Side-chain swaps in a nanobody against a Sphingobium DUF6894 protein

The target is the DUF6894 domain-containing protein from Sphingobium: MMMPKFRFQIDDGVENDDAWLDLPDLDAARMEAARFMGDMVRDSAVSLWQAGVLQLTAMDENGLYLFEITVMSMDAPALSKTRRS

The starting binder is a nanobody, numbered sequentially along its chain: EVQLLESGGGEVQPGGSLRLSCAASGFTVGSSNMSWYRQAPGKQREWVSTIKDDGITKYAESVKGRFTISRDNAKNTLYLQMSSLRAEDTAVYYCAKRVKLGDVFKLGLPIYYWGQGTLVTVKP

Predicted complex (target, then binder):
Amino acid sequence: MMMPKFRFQIDDGVENDDAWLDLPDLDAARMEAARFMGDMVRDSAVSLWQAGVLQLTAMDENGLYLFEITVMSMDAPALSKTRRS
Amino acid sequence: EVQLLESGGGEVQPGGSLRLSCAASGFTVGSSNMSWYRQAPGKQREWVSTIKDDGITKYAESVKGRFTISRDNAKNTLYLQMSSLRAEDTAVYYCAKRVKLGDVFKLGLPIYYWGQGTLVTVKP
């Protein structure tokens, strides 16, 4: 049985890399991507606050754009604006 | 098992130079994206530089032109050559390995492996 292939591309503002995963369908890909982004935020909060943004982009095996998940961070204006990002 | 051991830290005068080393085991340095991060007392850890598996290098704006990342694949060692050091460069410097996302997903590995750090102090 051949499973569909998905490409997840991660950009944390410092590095951009990808992985190919065999997952049964688009819903599985969405769930796996969401779980990974949660882990990323938990384990690498420094990266989120350094770049202000963390993005995952998912594509199918033919390069078709499917979805993305973006997590953003920013300070409120009251906290001194030159320190944002 | 992945291990990263930094060395080469010490005290220097402003304008001085140091070379940091990160001896790696359990993987091949040349096949991974490798980075240096630093953490000053009371501050968040911040990215300094990356050398990608294809050899492309990137630098934080604050160190561009002063720091050079490199590697020696035969010695399985990552380097950071630091020049024109300033007081603001005082920090613990960490070597980091970015885990291939396929392995993160399939094997449940952490996204980064970190060394224990080496202290660089630039005297005022």
């Amino acid at each position: 049985m051949m499973m569909p292939k998905f490409r997840f591309q991660i950009d944390d503002g410092v590095e951009n890399d990808d992985a190919w995963l065999d997952l049964p369908d688009l819903d599985a890909a969405r769930m796996e991507a969401a779980r990974f982004m949660g882990d990323m935020v938990r384990d690498s909060a420094v990266s989120l606050w350094q770049a202000g943004v963390l993005q995952l982009t998912a594509m199918d095996e033919n390069g078709l754009y499917l979805f993305e998940i973006t997590v953003m961070s920013m300070d409120a204006p009251a906290l001194s604006k030159t320190r944002r990002s | 098992e992945v291990q990263l051991l930094e060395s080469g830290g010490g005290e220097v005068q402003p304008g001085g130079s140091l070379r940091l080393s990160c001896a790696a085991s359990g993987f091949t340095v040349g096949s991974s994206n490798m980075s240096w991060y630093r953490q000053a007392p009371g501050k968040q850890r911040e990215w300094v530089s990356t050398i990608k598996d294809d050899g492309i290098t990137k630098y934080a704006e604050s160190v561009k032109g002063r720091f050079t990342i490199s590697r020696d694949n035969a010695k399985n060692t990552l380097y950071l050559q630091m020049s024109s050091l300033r007081a603001e460069d005082t920090a613990v410097y960490y070597c980091a390995k970015r885990v291939k996302l396929g392995d993160v997903f399939k094997l449940g590995l952490p996204i980064y492996y970190w060394g224990q750090g080496t202290l660089v102090t630039v005297k005022p």

Every structure and outcome here comes from computed predictions, not from measurements.

The first variant puts p.Ser35Thr into CDR1 of the binder, with no predicted effect on binding. Serine and threonine both only graze target Glu15, and binder Leu101 loses its contact with target Ala19. An added methyl group seems to give this short side chain no useful reach. The starting design remains the reference, the best design so far, on which each variant is built and against which it is judged.

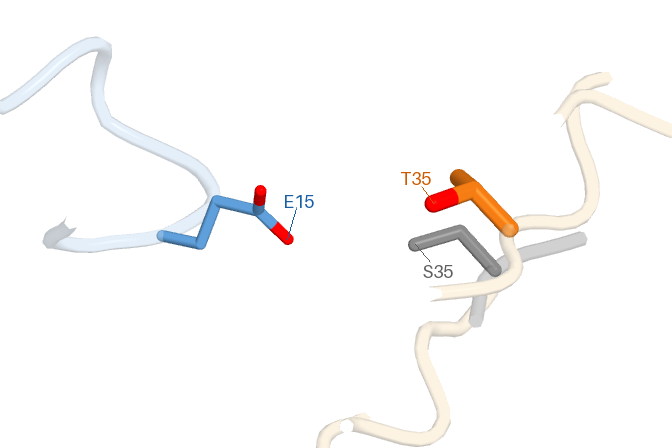
Binder p.Ser35Thr is shown with the old side chain in gray, the new one in orange and target Glu15 in blue. Each close-up shows one of several predicted models, with close polar atoms joined by dashes; the text follows the consensus of the predictions, so the two can differ.

The p.Ser35Arg variant of the binder gains predicted affinity. Where serine hardly reaches the target, arginine forms salt bridges with target Asp12 and Glu15 and lies against Val14. A long, positive side chain appears to suit this acidic loop, enough to outweigh the lost packing of binder Arg98 on target Glu15 and of binder Leu101 on target Ala19. This variant becomes the reference.

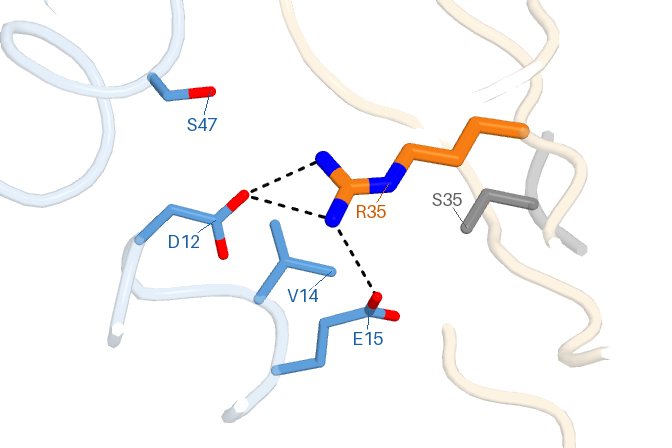
Binder p.Ser35Arg is shown with target Asp12, Val14, Glu15 and Ser47.

Here p.Ile111Phe, in CDR3, keeps modelled binding steady. Isoleucine rests on Asp39 and Met40 of a target helix. The larger ring extends that contact to Phe36 and Asp43, and binder Tyr112 gains a hydrogen bond to target Asp12. Touching more of the target does not necessarily make a better design, and the reference keeps isoleucine.

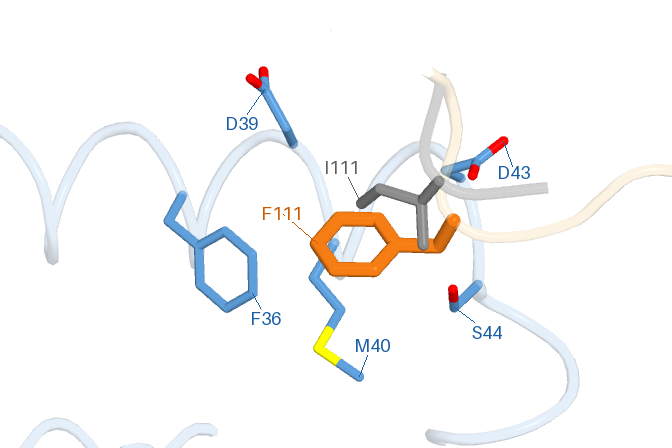
Binder p.Ile111Phe appears with target Phe36, Asp39, Met40, Asp43 and Ser44.

It seems that p.Arg98Asp, placed in CDR3 of the reference, is unfavorable to predicted binding. Arginine forms a salt bridge with target Asp12, whereas the aspartate variant cannot be placed reliably on the target. Reversing the charge probably turns attraction to the acidic loop into repulsion, so Arg98 stays.

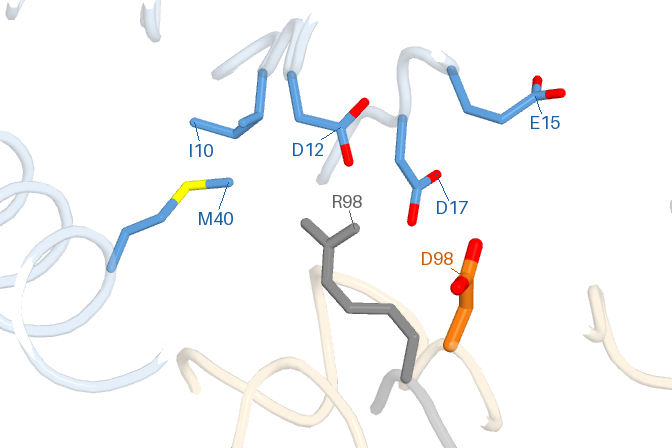
Binder p.Arg98Asp is drawn with target Ile10, Asp12, Glu15, Asp17 and Met40.

For p.Ile111Pro, the prediction is no appreciable effect. Proline trades isoleucine's contact with target Asp39 for one with Asp43 and keeps Met40. Elsewhere, binder Leu101 gains a backbone hydrogen bond to target Asp17, and binder Tyr112 a hydrogen bond to target Asp12. Position 111 appears to accept nonpolar side chains of quite different shapes. The reference is unchanged.

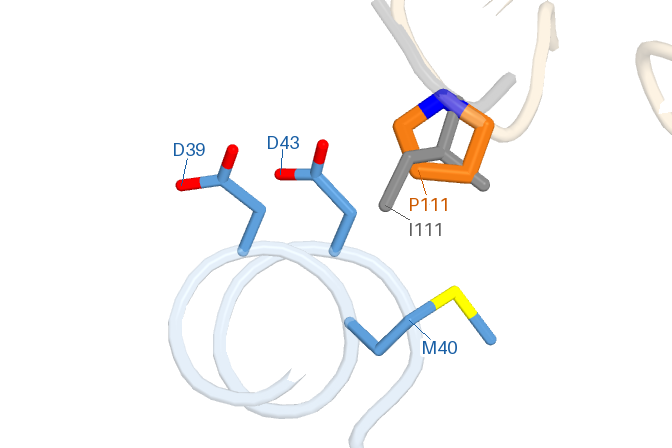
Binder p.Ile111Pro is shown with target Asp39, Met40 and Asp43.

The p.Arg35Tyr/p.Phe105Val variant loses a great deal of predicted affinity. In the reference, binder Arg35 pairs with target Asp12 and Glu15, while Phe105 in CDR3 sits against target Leu21, Glu32 and Phe36. The variant has no dependable bound structure. Both the lost charge and the smaller hydrophobic side chain could contribute, but their effects cannot be separated, and neither swap is kept.

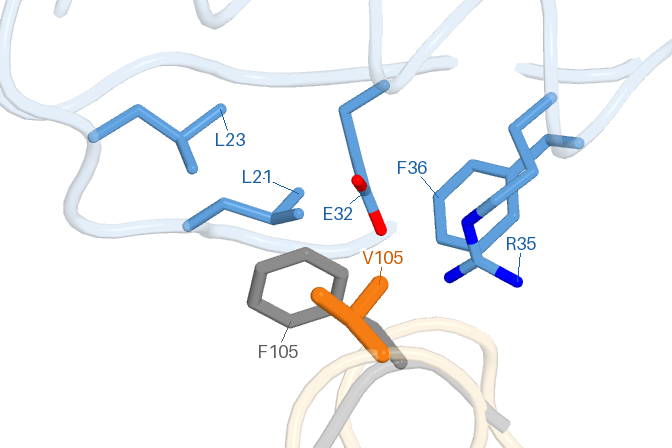
Binder p.Phe105Val appears with the target's Leu21, Leu23, Glu32, Arg35 and Phe36.

Here p.Phe105Leu raises computed binding. Leucine keeps the ring's contacts with target Leu21 and Phe36 but gives up Glu32. Meanwhile binder Leu101 gains packing against target Phe8 and Ala19 and a backbone hydrogen bond to Asp17. A more flexible side chain that is still hydrophobic may let the rest of CDR3 settle closer. Leu105 joins the reference.

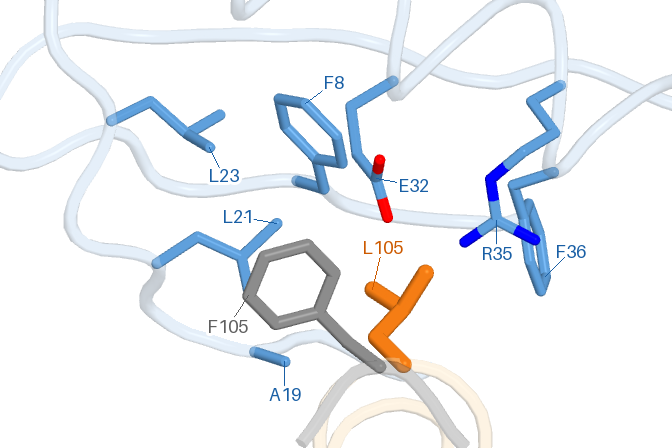
Binder p.Phe105Leu is drawn with the target's Phe8, Ala19, Leu21, Leu23, Glu32, Arg35 and Phe36.

Placed in this reference, p.Arg35Val seems unfavorable to modelled binding. Valine makes no lasting contact with the target, so the salt bridges to Asp12 and Glu15 and the packing against Val14 all disappear. Binder Ile111 also loses touch with target Asp43. A short hydrophobic group apparently cannot replace even the nonpolar part of arginine's role, and the swap is dropped.

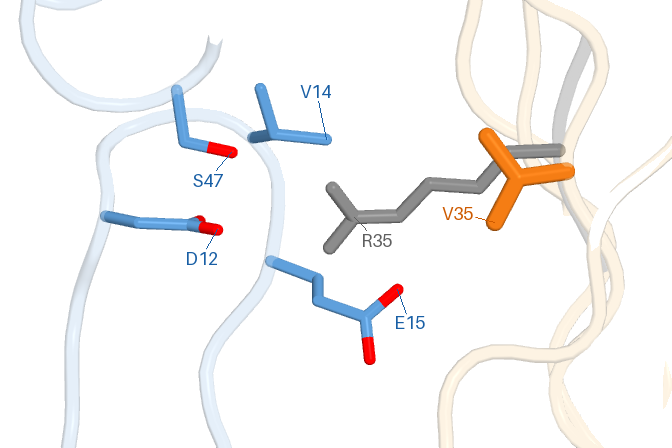
Binder p.Arg35Val is shown with target Asp12, Val14, Glu15 and Ser47.

For p.Lys106Tyr in CDR3, the predicted effect is unfavorable. Lysine makes a hydrogen bond to the backbone of target Trp20 and leans on Leu21, whereas tyrosine only brushes Trp20, Leu21 and Asp22. The rigid ring probably cannot follow this strand as the flexible lysine does. Lys106 is retained.

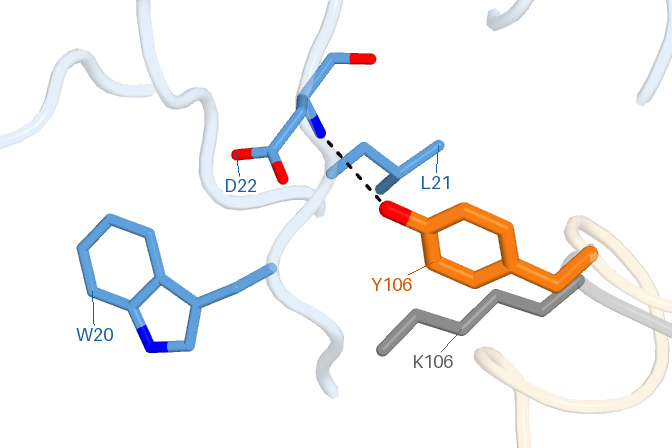
Binder p.Lys106Tyr appears with target Trp20, Leu21 and Asp22.

The p.Lys58Ile variant, altered in CDR2, roughly keeps its predicted affinity. Lysine's hydrogen bond to the backbone of target Val14 gives way to a glancing contact with the same residue. That bond seems to contribute little, perhaps because water can satisfy the same groups. The reference keeps Lys58.

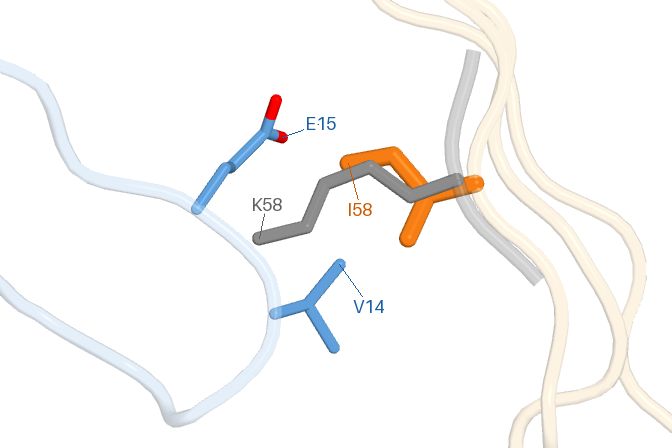
Binder p.Lys58Ile is drawn with target Val14 and Glu15.

Here p.Lys52Tyr, also in CDR2, lowers expected binding. Both side chains rest against target Glu15, and the variant even adds a salt bridge from binder Arg98 to target Asp17 and a hydrogen bond from binder Tyr112 to target Asp12. These contacts do not explain the loss, though removing a positive charge beside an acidic loop may matter. Lys52 stays.

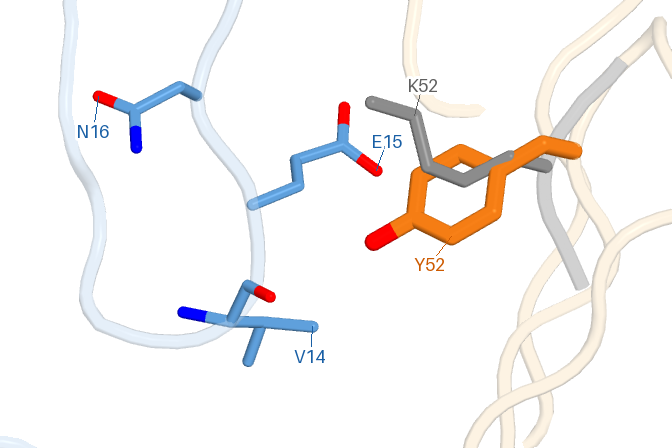
Binder p.Lys52Tyr is shown with target Val14, Glu15 and Asn16.

It seems that p.Leu101Tyr, placed in CDR3 of the reference, is favorable to predicted binding. Tyrosine preserves leucine's packing against target Ile10, Asp17 and Phe36 and the backbone hydrogen bond to Asp17. It leaves Phe8, Asp18 and Ala19 and reaches Met40. Binder Arg98 also shifts its salt bridging from target Asp12 to Glu15 and Asp17. The gain may come from the ring spanning strand and helix, from the rearranged charge pairs, or from both. Tyr101 is carried forward.

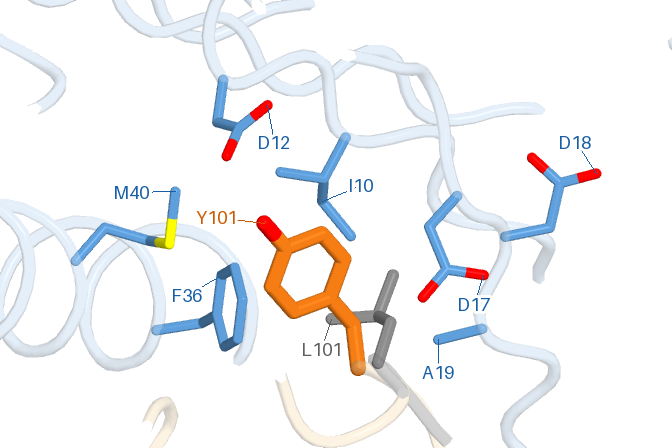
Binder p.Leu101Tyr appears with target Ile10, Asp12, Asp17, Asp18, Ala19, Phe36 and Met40.

For p.Arg35Ser, the predicted effect is strongly unfavorable. Without arginine's salt bridges to target Asp12 and Glu15 and its contact with Val14, the binder's placement becomes uncertain. Since binder Arg98 no longer pairs with target Asp12 in the reference, Arg35 may be especially important for holding that loop, and it is retained.

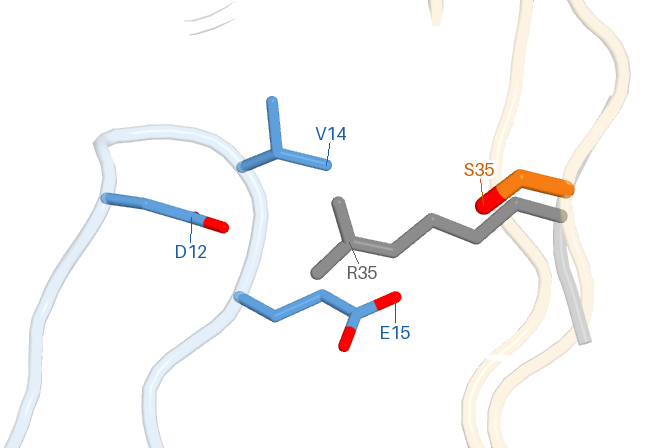
Binder p.Arg35Ser is drawn with target Asp12, Val14 and Glu15.

The p.Thr50Arg/p.Gly102Glu variant gains computed affinity. In CDR2, threonine only skims target Val14 and Glu15, whereas arginine packs against the first and forms a salt bridge with the second. In CDR3, glycine hardly meets target Asp18 and Ala19, whereas glutamate lies along Ala19 and Trp20 and makes a hydrogen bond to the Trp20 backbone. Each swap offers a plausible benefit, but neither can be credited alone. Both enter the reference.

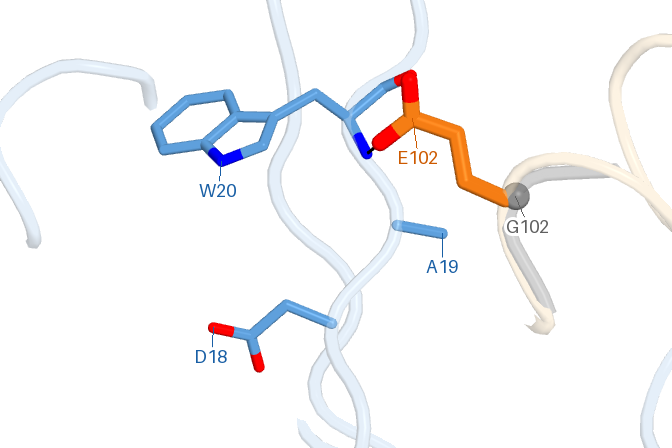
Binder p.Gly102Glu is shown with target Asp18, Ala19 and Trp20.

Here p.Arg35Ser/p.Tyr101Leu sharply lowers predicted binding. Serine loses arginine's hold on target Asp12, Val14 and Glu15. Leucine picks up target Asp18 and Ala19 but loses Met40 and the backbone hydrogen bond to Asp17. New contacts elsewhere, including binder Asn33 with target Glu15 and binder Arg98 with target Asp12, do not make up the difference. The serine swap alone causes a large loss in the previous reference, so it may account for much of this one. Neither swap is kept.

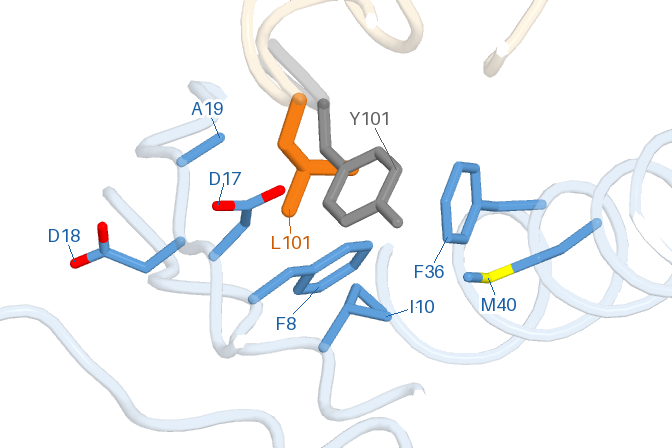
Binder p.Tyr101Leu appears with target Phe8, Ile10, Asp17, Asp18, Ala19, Phe36 and Met40.

Placed in the reference, p.Lys58Thr/p.Ile111Arg seems highly unfavorable to modelled binding. Beforehand, Lys58 bonds to the backbone of target Val14, and Ile111 covers target Asp39, Met40 and Asp43. Afterwards, no trustworthy bound arrangement emerges. Since position 58 tolerates isoleucine, a charge forced against Met40 is a reasonable suspect despite the nearby aspartates, but the pair leaves the cause unresolved. The reference stands.

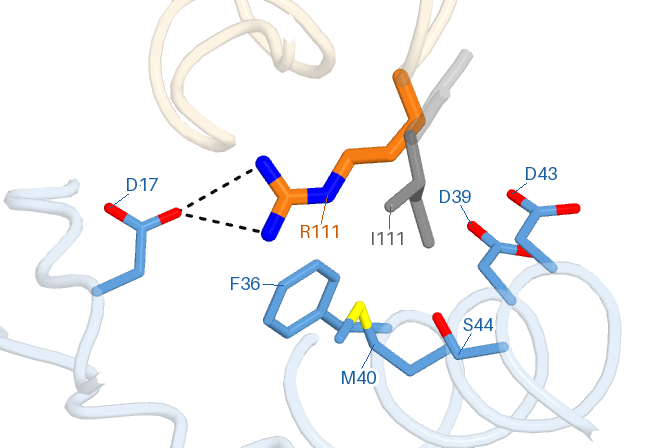
Binder p.Ile111Arg is drawn with target Asp17, Phe36, Asp39, Met40, Asp43 and Ser44.

For p.Val104Tyr in CDR3, the computed effect is very unfavorable. Tyrosine keeps valine's contact with target Phe36 and adds packing and a hydrogen bond to Asp39, while binder Tyr112 gains a hydrogen bond to target Ser47. However, packing is lost between binder Glu102 and target Trp20, and between binder Ile111 and target Asp39. The bulky ring may displace its neighbors, although the contacts hardly explain so large a drop. Val104 stays.

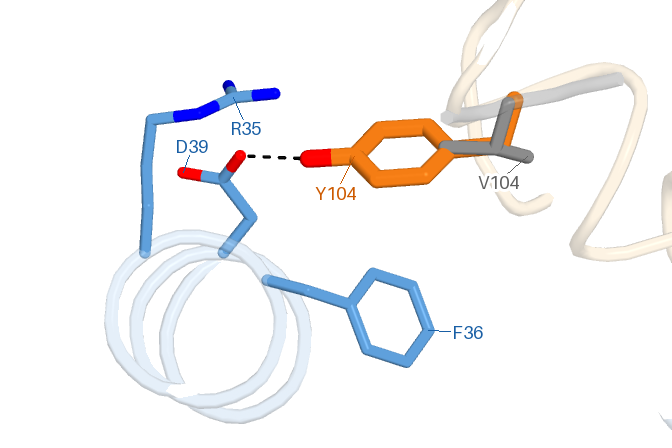
Binder p.Val104Tyr is shown with the target's Arg35, Phe36 and Asp39.

The p.Arg35Ser variant, now in the presence of binder Arg50 and Glu102, loses much of its predicted affinity. Serine sustains none of arginine's contacts with target Asp12, Val14 and Glu15. Farther away, binder Arg45 lets go of target Val46, and binder Glu102 of target Trp20. New hydrogen bonds from binder Asn33 to target Glu15 and from binder Tyr101 to target Asp12 appear to be poor substitutes for salt bridges. Arg35 remains.

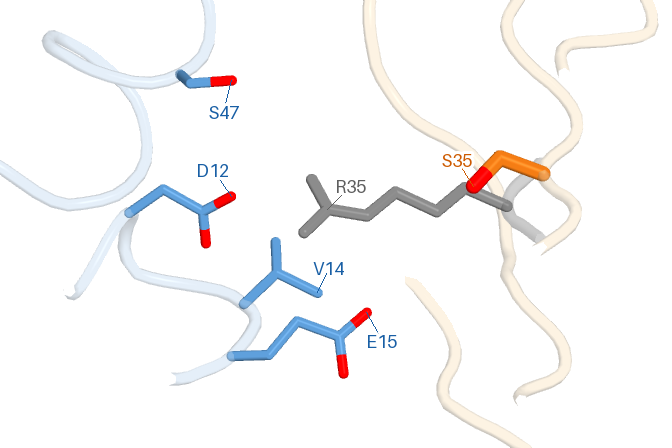
Binder p.Arg35Ser appears with target Asp12, Val14, Glu15 and Ser47.

The best design overall carries p.Ser35Arg/p.Thr50Arg/p.Leu101Tyr/p.Gly102Glu/p.Phe105Leu and is predicted to bind far better than the start, with a confidently modelled interface. Its sequence is: EVQLLESGGGEVQPGGSLRLSCAASGFTVGSSNMRWYRQAPGKQREWVSRIKDDGITKYAESVKGRFTISRDNAKNTLYLQMSSLRAEDTAVYYCAKRVKYEDVLKLGLPIYYWGQGTLVTVKP

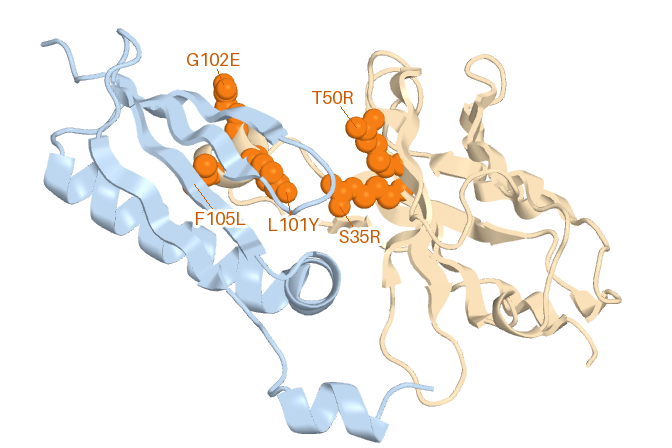
The whole final complex shows the target in pale blue and the binder in pale orange, with side chains that differ from the start as orange spheres.

Against this target, the predictions favor long, positive side chains facing the acidic stretch of Asp12, Glu15 and Asp17. Binder Arg35 is the best-supported anchor, joined by Arg98 and probably Lys52. Binder Arg50 fits the same pattern, though its benefit is seen only together with Glu102.

Around target Ile10, Leu21, Phe36 and Met40, the predictions favor hydrophobic or aromatic CDR3 side chains of particular sizes: tyrosine at 101, a compact valine at 104 and leucine at 105. Binder Glu102 and Lys106 line the neighboring strand and bond to the backbone of target Trp20. Binder position 111 accepts isoleucine, phenylalanine or proline, and position 58 lysine or isoleucine.

The predictions argue against short, neutral side chains at binder position 35, a negative charge at 98, and tyrosine at 52, 104 or 106. Valine at 105 and arginine at 111 also deserve caution, though each is seen only alongside another swap.